Biochemist: The target is a UspA domain protein from Spirochaetales: MCPFSHILLLLDCSLVDHAIIPKIIDMSRCGNGRVTLAHVVHSHTIDQDRALKAKADRFLDPVLKQFRDAGINAEKLLLSGEPEKELVKEIGEGDYDLVAMATHGHKTFSDILFGSVSDYLKHETDVPLLMVRGK

The starting nanobody, numbered sequentially, is: EVQLQESGGGLVQAGGSLRLSCAASGRTDNNLFLGWFRQAPGKEREFVAEILTLFGTKYYADSVKGRFTISRDNAKNTVYLQMNSLKPEDTAVYYCAASENASNDYDYWGQGTQVTVSS

The two are predicted to dock like this:
């Protein structure tokens, strides 16, 4: 039996993600859990939004295949908007029992986003947060 | 910073082949997307091909699918574009590009190499 039923895996869609992807795969090998691979694009125009979503899909599709090849029920979720607002909304509206993300370990946007997500989880839910430091 | 230098452009007859190279130097460890773009005179720059370094997956514009092949030599920090069955409409300046993530447009660009395909 999986330790978690539905994991929200927040992906930066950068090399830092390789620090966390195999760990979530290992956690989920039990076969009866779900993983949602999430990324938020932040764009200023409709054309930029489409281009960034297409680029993110090119990253997410191989990751999704990796999870599915391991027998894991996984789906991707590509959101548009302010990353912290969109992710907080998704965490609150979904049925997730773990939120997972990697950080760069220095002052980057993903490290700022981690602060916002952890504040939300601390004040509003019992959902645990798994953080893995990337390089 | 990442610096990109293209080479291998030139003049070739229609139906011919050409191989472009892009040497990357500087802080290349973080490059996730490596790609080729082209720009014909009076036209917007257009996507040609890309390779994701983490997964090795390759993507091509429909106009070049089956004729062009992108590849990478990790040891030399070099990306290649093999162009076969060239057509006059492939005439353009070809640019190598690199990006560290999917969240932004390509951040680093070479100066370009001219490819001219004569009929």
């Amino acid at each position: 039996m999986c330790p978690f039923s539905h994991i929200l895996l927040l992906l930066d869609c950068s090399l830092v993600d390789h620090a966390i992807i195999p760990k979530i795969i290992d956690m989920s090998r039990c076969g009866n859990g779900r993983v949602t691979l999430a990324h938020v694009v932040h764009s200023h125009t409709i054309d930029q939004d489409r281009a960034l979503k297409a680029k993110a899909d090119r990253f997410l599709d191989p990751v999704l295949k990796q999870f599915r090849d391991a027998g894991i029920n996984a789906e991707k979720l590509l959101l548009s908007g302010e990353p912290e607002k969109e992710l907080v909304k998704e965490i609150g509206e979904g049925d997730y029992d773990l939120v997972a993300m990697a950080t760069h370990g220095h002052k980057t946007f993903s490290d700022i986003l981690f602060g916002s997500v952890s504040d939300y989880l601390k004040h509003e839910t019992d959902v645990p947060l798994l953080m893995v430091r990337g390089k | 910073e990442v610096q990109l230098q293209e080479s291998g452009g030139g003049l070739v007859q229609a139906g011919g082949s050409l191989r472009l190279s892009c040497a990357a130097s500087g802080r290349t460890d973080n490059n996730l997307f490596l790609g080729w773009f082209r720009q014909a005179p009076g036209k917007e720059r257009e996507f040609v091909a890309e390779i994701l370094t983490l997964f090795g997956t390759k993507y091509y514009a429909d106009s070049v699918k089956g004729r062009f092949t992108i590849s990478r030599d990790n040891a030399k920090n070099t990306v290649y574009l093999q162009m076969n069955s060239l057509k006059p409409e492939d005439t353009a300046v070809y640019y190598c590009a690199a990006s560290e993530n999917a969240s932004n447009d390509y951040d680093y660009w070479g100066q370009g190499t001219q490819v001219t395909v004569s009929s």

Structural biologist: All structures and binding effects here are model predictions, so experiments might show something different.

Biochemist: Is F33L/F55L/E100M predicted to improve on the starting design?

Structural biologist: No, it is a large step backward. In the starting binder, F33 in CDR1 rests against target K55, F55 in CDR2 covers target F59, P62 and V63, and E100 in CDR3 only grazes the surface. The variant has no reliable pose. Leucine may cover too little where the rings sit, but the three replacements cannot be separated.

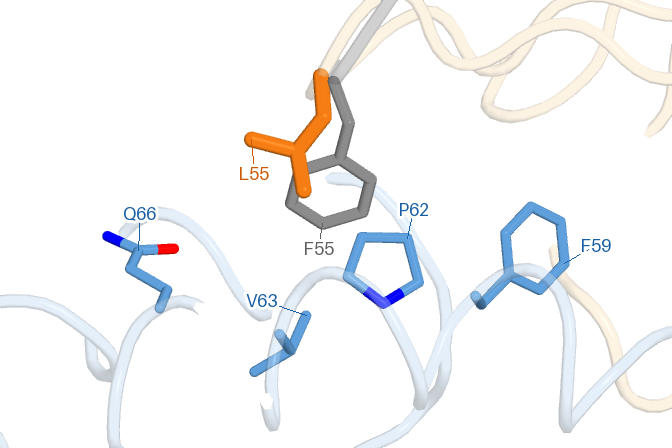
F55L beside target F59, P62, V63 and Q66, with the old side chain gray, the new one orange and target residues blue. Dashes in these pictures mark polar contacts in a single prediction; the text goes by what most predictions agree on, which may be fewer bonds.

Biochemist: Can I order A102E/S103Y/D105L without worrying about losing binding?

Structural biologist: No, predicted binding drops sharply. In CDR3, A102 nestles among target C13, K55 and A56, with a backbone hydrogen bond to C13. S103 hydrogen-bonds to target H39, while D105 makes little contact. The variant cannot be placed with confidence, and I suspect glutamate is too large for the alanine's niche.

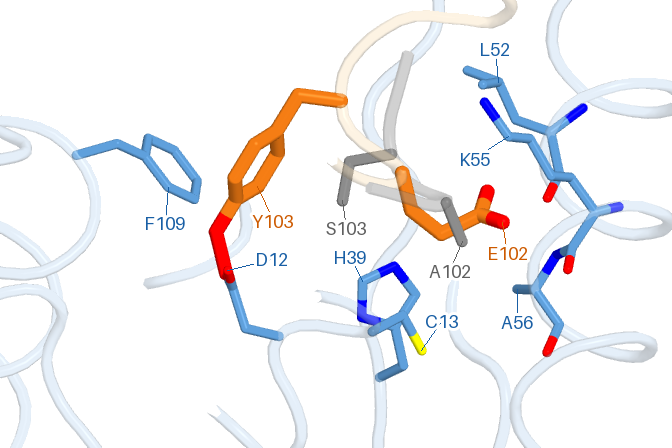
A102E and S103Y near target C13, H39, K55 and A56.

Biochemist: Imagine a version differing only by F33E/E100T/A102V. How would its affinity compare?

Structural biologist: Its computed affinity is far lower, with no dependable pose. Glutamate might pair with target K55, but it gives up the ring that lies against that lysine. Branched valine may crowd the space around A102. Since E100 hardly touches the target, the other two replacements are likelier suspects.

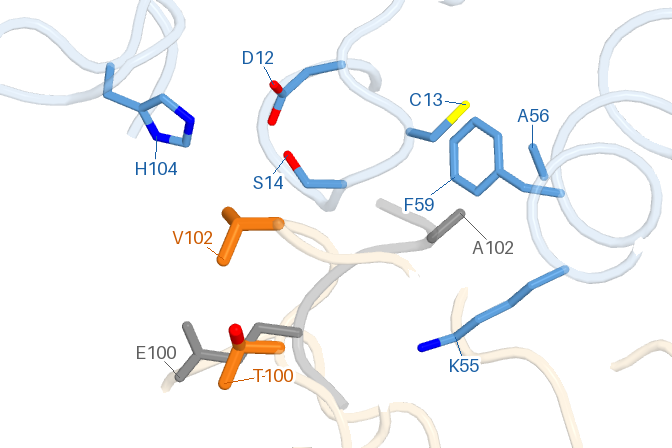
A102V and E100T, laid onto the earlier design's pose, near target C13, S14, K55 and A56.

Biochemist: My claim is that E50Q/F55I/S99W makes a better binder. Do you agree?

Structural biologist: I disagree; it is predicted to bind much worse. Binder E50 in CDR2 forms a salt bridge with target R58, and S99 in CDR3 hydrogen-bonds to target K55. The variant removes that negative charge, swaps the hydroxyl for a bulky ring and loses the aromatic at 55. Any of these could explain why its placement is uncertain.

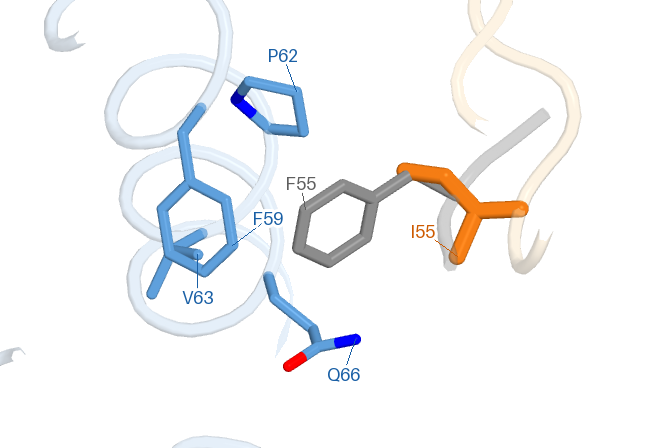
F55I, laid onto the earlier design's pose, beside target F59, P62, V63 and Q66.

Biochemist: Would L32F/L54V be an improvement in the predictions?

Structural biologist: No, it is roughly equal. F32 in CDR1 touches target S14, L15 and F59, just as leucine does. In CDR2, the shorter V54 keeps target L15 and trades F59 for H18. Small gains and losses elsewhere seem to cancel, suggesting some latitude in hydrophobic shape here. The starting design remains the incumbent.

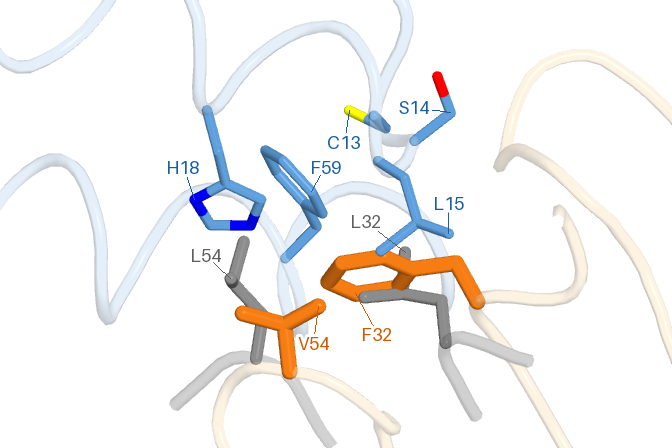
L32F and L54V against target S14, L15, H18 and F59.

Biochemist: Could I order T53I/F55S/Y59F and expect to keep binding?

Structural biologist: No, modelled binding falls steeply, and no convincing pose emerges. Of these CDR2 residues, T53 only brushes target L15. Serine cannot replace the broad nonpolar face of binder F55, which seems the likelier problem. Binder Y59 lies along target R58 and hydrogen-bonds to its backbone, and phenylalanine lacks the hydroxyl for that bond.

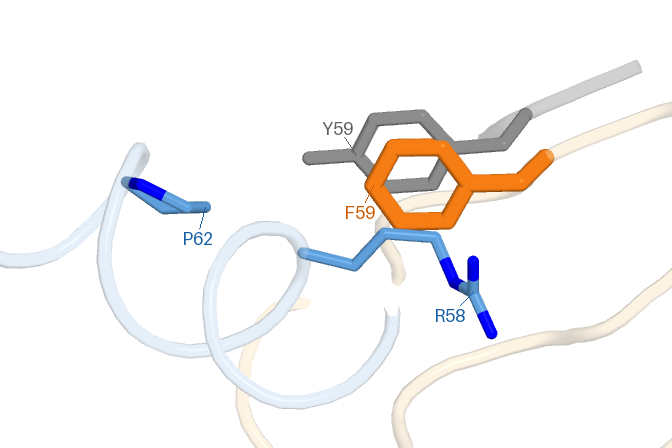
Y59F beside target R58 and P62.

Biochemist: Suppose the only difference is N31F/L52F/S103Y. What happens to affinity?

Structural biologist: It is predicted to be much lower. Binder N31 in CDR1 skims target L15, binder L52 in CDR2 skims R58 and F59, and S103 bonds to H39. Three added rings could enlarge those contacts, yet the complex cannot be modelled reliably. S103Y is in two poor variants now, though never alone.

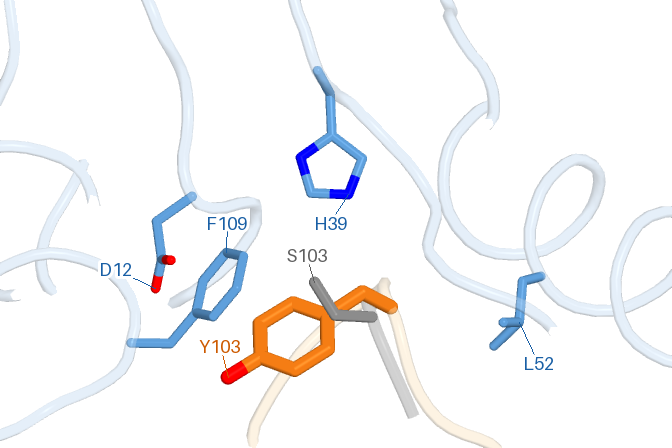
S103Y among target D12, H39, L52 and F109.

Biochemist: I say F33Y/E50Q/N104I beats the incumbent. Agree or disagree?

Structural biologist: Disagree; the prediction is far worse, without a trustworthy pose. Tyrosine adds a hydroxyl to the ring beside target K55, and glutamine again cannot form the salt bridge to R58. N104 in CDR3 bonds to target K55 through its backbone, which isoleucine could disturb indirectly. The lost charge is a plausible cause, but it is not isolated.

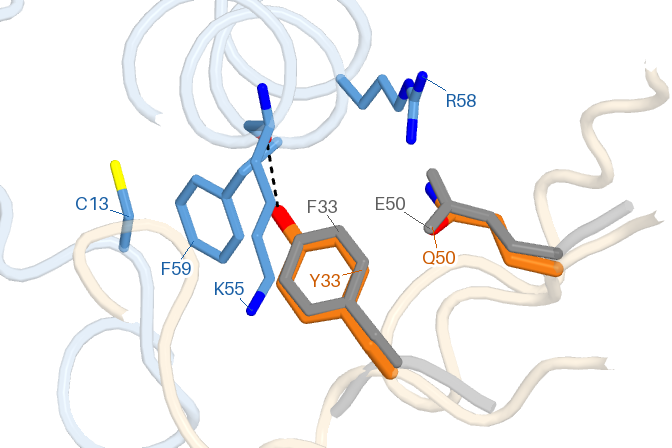
F33Y and E50Q near target K55, R58 and F59.

Biochemist: Does Y59H/S99L come out as a predicted improvement?

Structural biologist: Yes, and it becomes the incumbent. Binder H59 still lies against target R58 but loses the hydrogen bond, while L99 gives up the bond to K55 and only grazes R58. Binder F33 moves from K55 to R58, binder L52 gains P62, and binder F55 trades target F59 for Q66. These contacts do not readily explain the gain, but both lost hydrogen bonds appear dispensable.

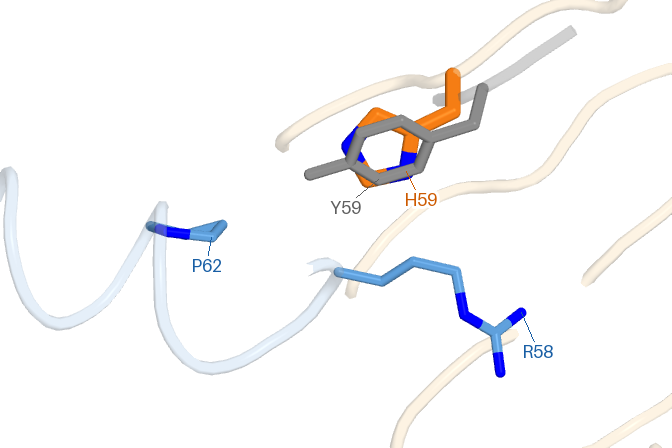
Y59H beside target R58 and P62.

Biochemist: Can I add H59W/N101M without risking binding?

Structural biologist: No, expect a large drop. In the incumbent, H59 leans on target R58, and N101 in CDR3 hydrogen-bonds to the backbone of target D12. The variant finds no reliable placement. Tryptophan may be too bulky beside the arginine, or methionine may be a poor substitute for a polar side chain next to exposed backbone.

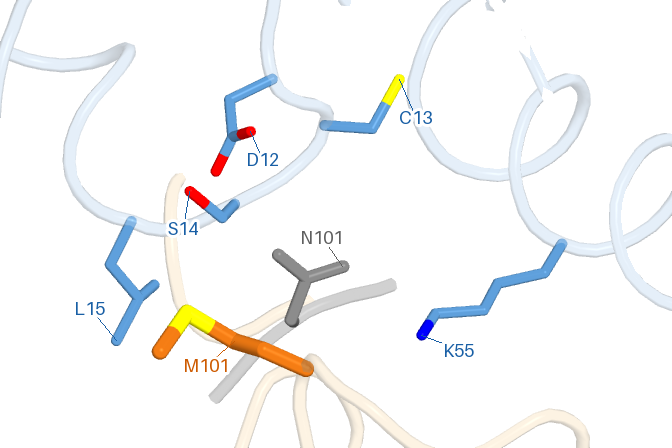
N101M near target D12, C13, S14, L15 and K55.

Biochemist: Picture the incumbent with just L32I/F55L/L99I. How does affinity compare?

Structural biologist: It is far lower in the model, and the pose is uncertain. Binder L32 touches target S14, L15 and F59, while L99 contributes little contact; isoleucine moves the branch nearer the backbone at both. Binder F55 covers target P62, V63 and Q66. Every variant so far lacking that ring fares badly, though always with other replacements present.

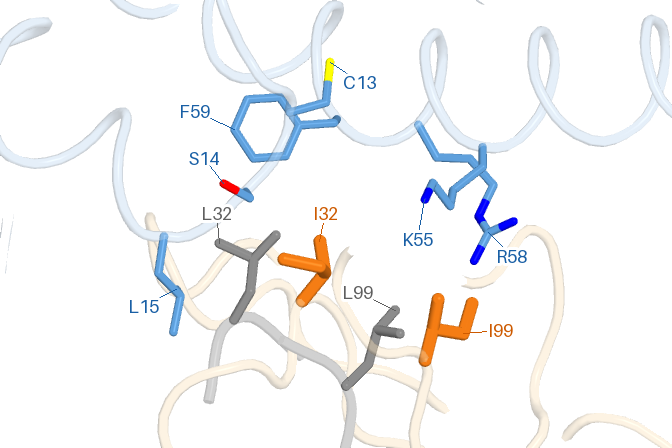
L32I and L99I near target S14, L15, R58 and F59.

Biochemist: My claim is that N31L/N101S/D105E binds better. Do you agree?

Structural biologist: I agree, it is predicted to bind better, and all three replacements carry forward. Binder S101 touches target L15 and hydrogen-bonds to its backbone, where asparagine reaches D12, and its own backbone bonds to K55. L31 still only brushes L15. E105 has no steady contact, so the incumbent's salt bridge from D105 to target K55 disappears, as does the bond from A102 to C13. Binder S103 gains a backbone bond to K55. A smaller polar residue at 101 may let CDR3 settle better, though the credit cannot be assigned.

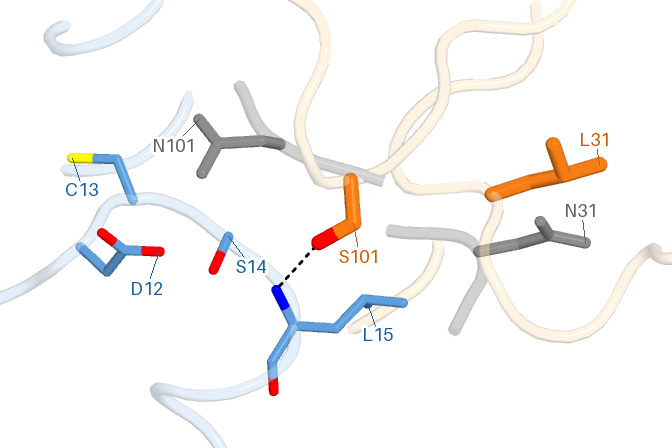
N101S and N31L near target D12, C13, S14 and L15.

Biochemist: Is L32Y/F33P predicted to improve on the new incumbent?

Structural biologist: No, it is a major step backward, with no credible pose. L32 lies against target S14, L15 and F59, and F33 now rests on R58. Phenylalanine at 32 is tolerated earlier, so a ring alone is unlikely to be the trouble. The added hydroxyl might be, or proline, which removes the ring at 33 and constrains the backbone.

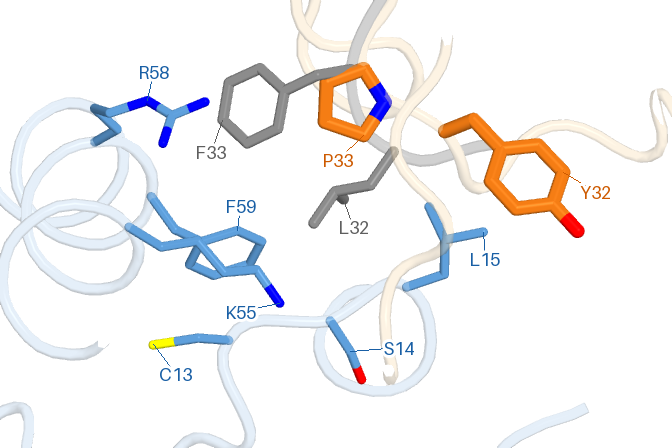
L32Y and F33P, laid onto the earlier design's pose, near target S14, L15, R58 and F59.

Biochemist: Can I order L32A/H59Y/L99S without fear of weaker binding?

Structural biologist: Yes, predicted binding improves, making this the incumbent. Binder Y59 and S99 return, restoring the hydrogen bonds to target R58 and K55. A32 keeps target S14 and L15 but loses F59. The pose shifts: binder F33 leaves R58 for K55 and F59, and S101 moves from L15 to S14. Perhaps alanine makes room for the neighboring ring. Since the opposite replacements at 59 and 99 also improve the prediction earlier, their value probably depends on their surroundings.

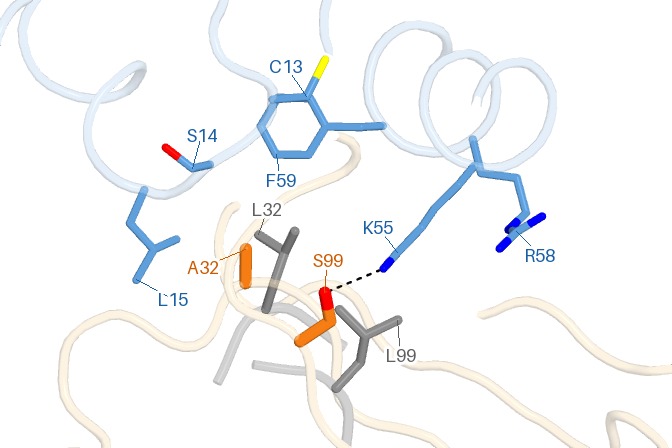
L32A and L99S near target S14, L15, K55, R58 and F59.

Biochemist: Imagine adding only L52V/S103K/N104T. How would affinity compare?

Structural biologist: Predicted affinity is roughly unchanged, so the incumbent stays. Binder V52 sits against target R58 and F59, which leucine only skims. K103 forms a salt bridge with target D12, where serine makes little contact. T104 keeps the backbone bond to target K55. The contacts do not explain why these additions bring no net gain.

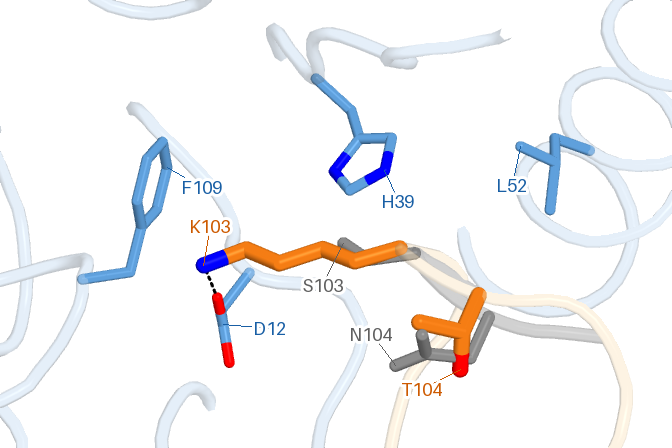
S103K and N104T near target D12, H39, L52 and F109.

Biochemist: Which design is best overall?

Structural biologist: The one from round 14, which differs from the start by N31L/L32A/N101S/D105E. It is predicted to bind far better than the start, with a confidently modelled interface: EVQLQESGGGLVQAGGSLRLSCAASGRTDNLAFLGWFRQAPGKEREFVAEILTLFGTKYYADSVKGRFTISRDNAKNTVYLQMNSLKPEDTAVYYCAASESASNEYDYWGQGTQVTVSS

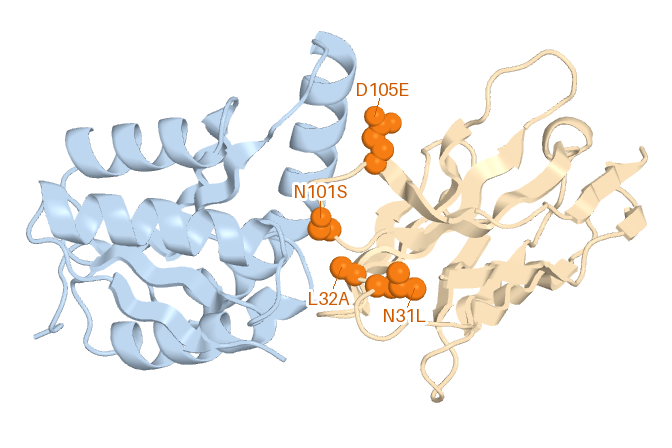
The final complex, with the target pale blue, the binder pale orange and side chains that differ from the start as orange spheres.

Biochemist: What does this target want from a binder?

Structural biologist: The predictions favor nonpolar cover over its helical surface, with polar anchors at target K55 and R58. Binder F33 lies on target K55 and F59, binder F55 on P62 and V63, and binder L54 on L15 and H18. Keep both phenylalanines, while a small alanine suffices at 32. Target R58 is best met by the negative charge of E50 and a ring at binder position 59, either tyrosine or histidine depending on context.

In CDR3, the predictions favor a small polar residue at 101 and alanine at 102, tucked against target C13. Target K55 takes hydrogen bonds from binder S99 and the backbones of S101 and N104, although leucine at 99 and threonine at 104 are tolerated.

Avoid enlarging A102, neutralizing E50, replacing F33 or F55, or putting tryptophan at 59 or 99 or tyrosine at 103. Each warning is an inference from combined replacements. An extra salt bridge does not guarantee better predicted binding, either.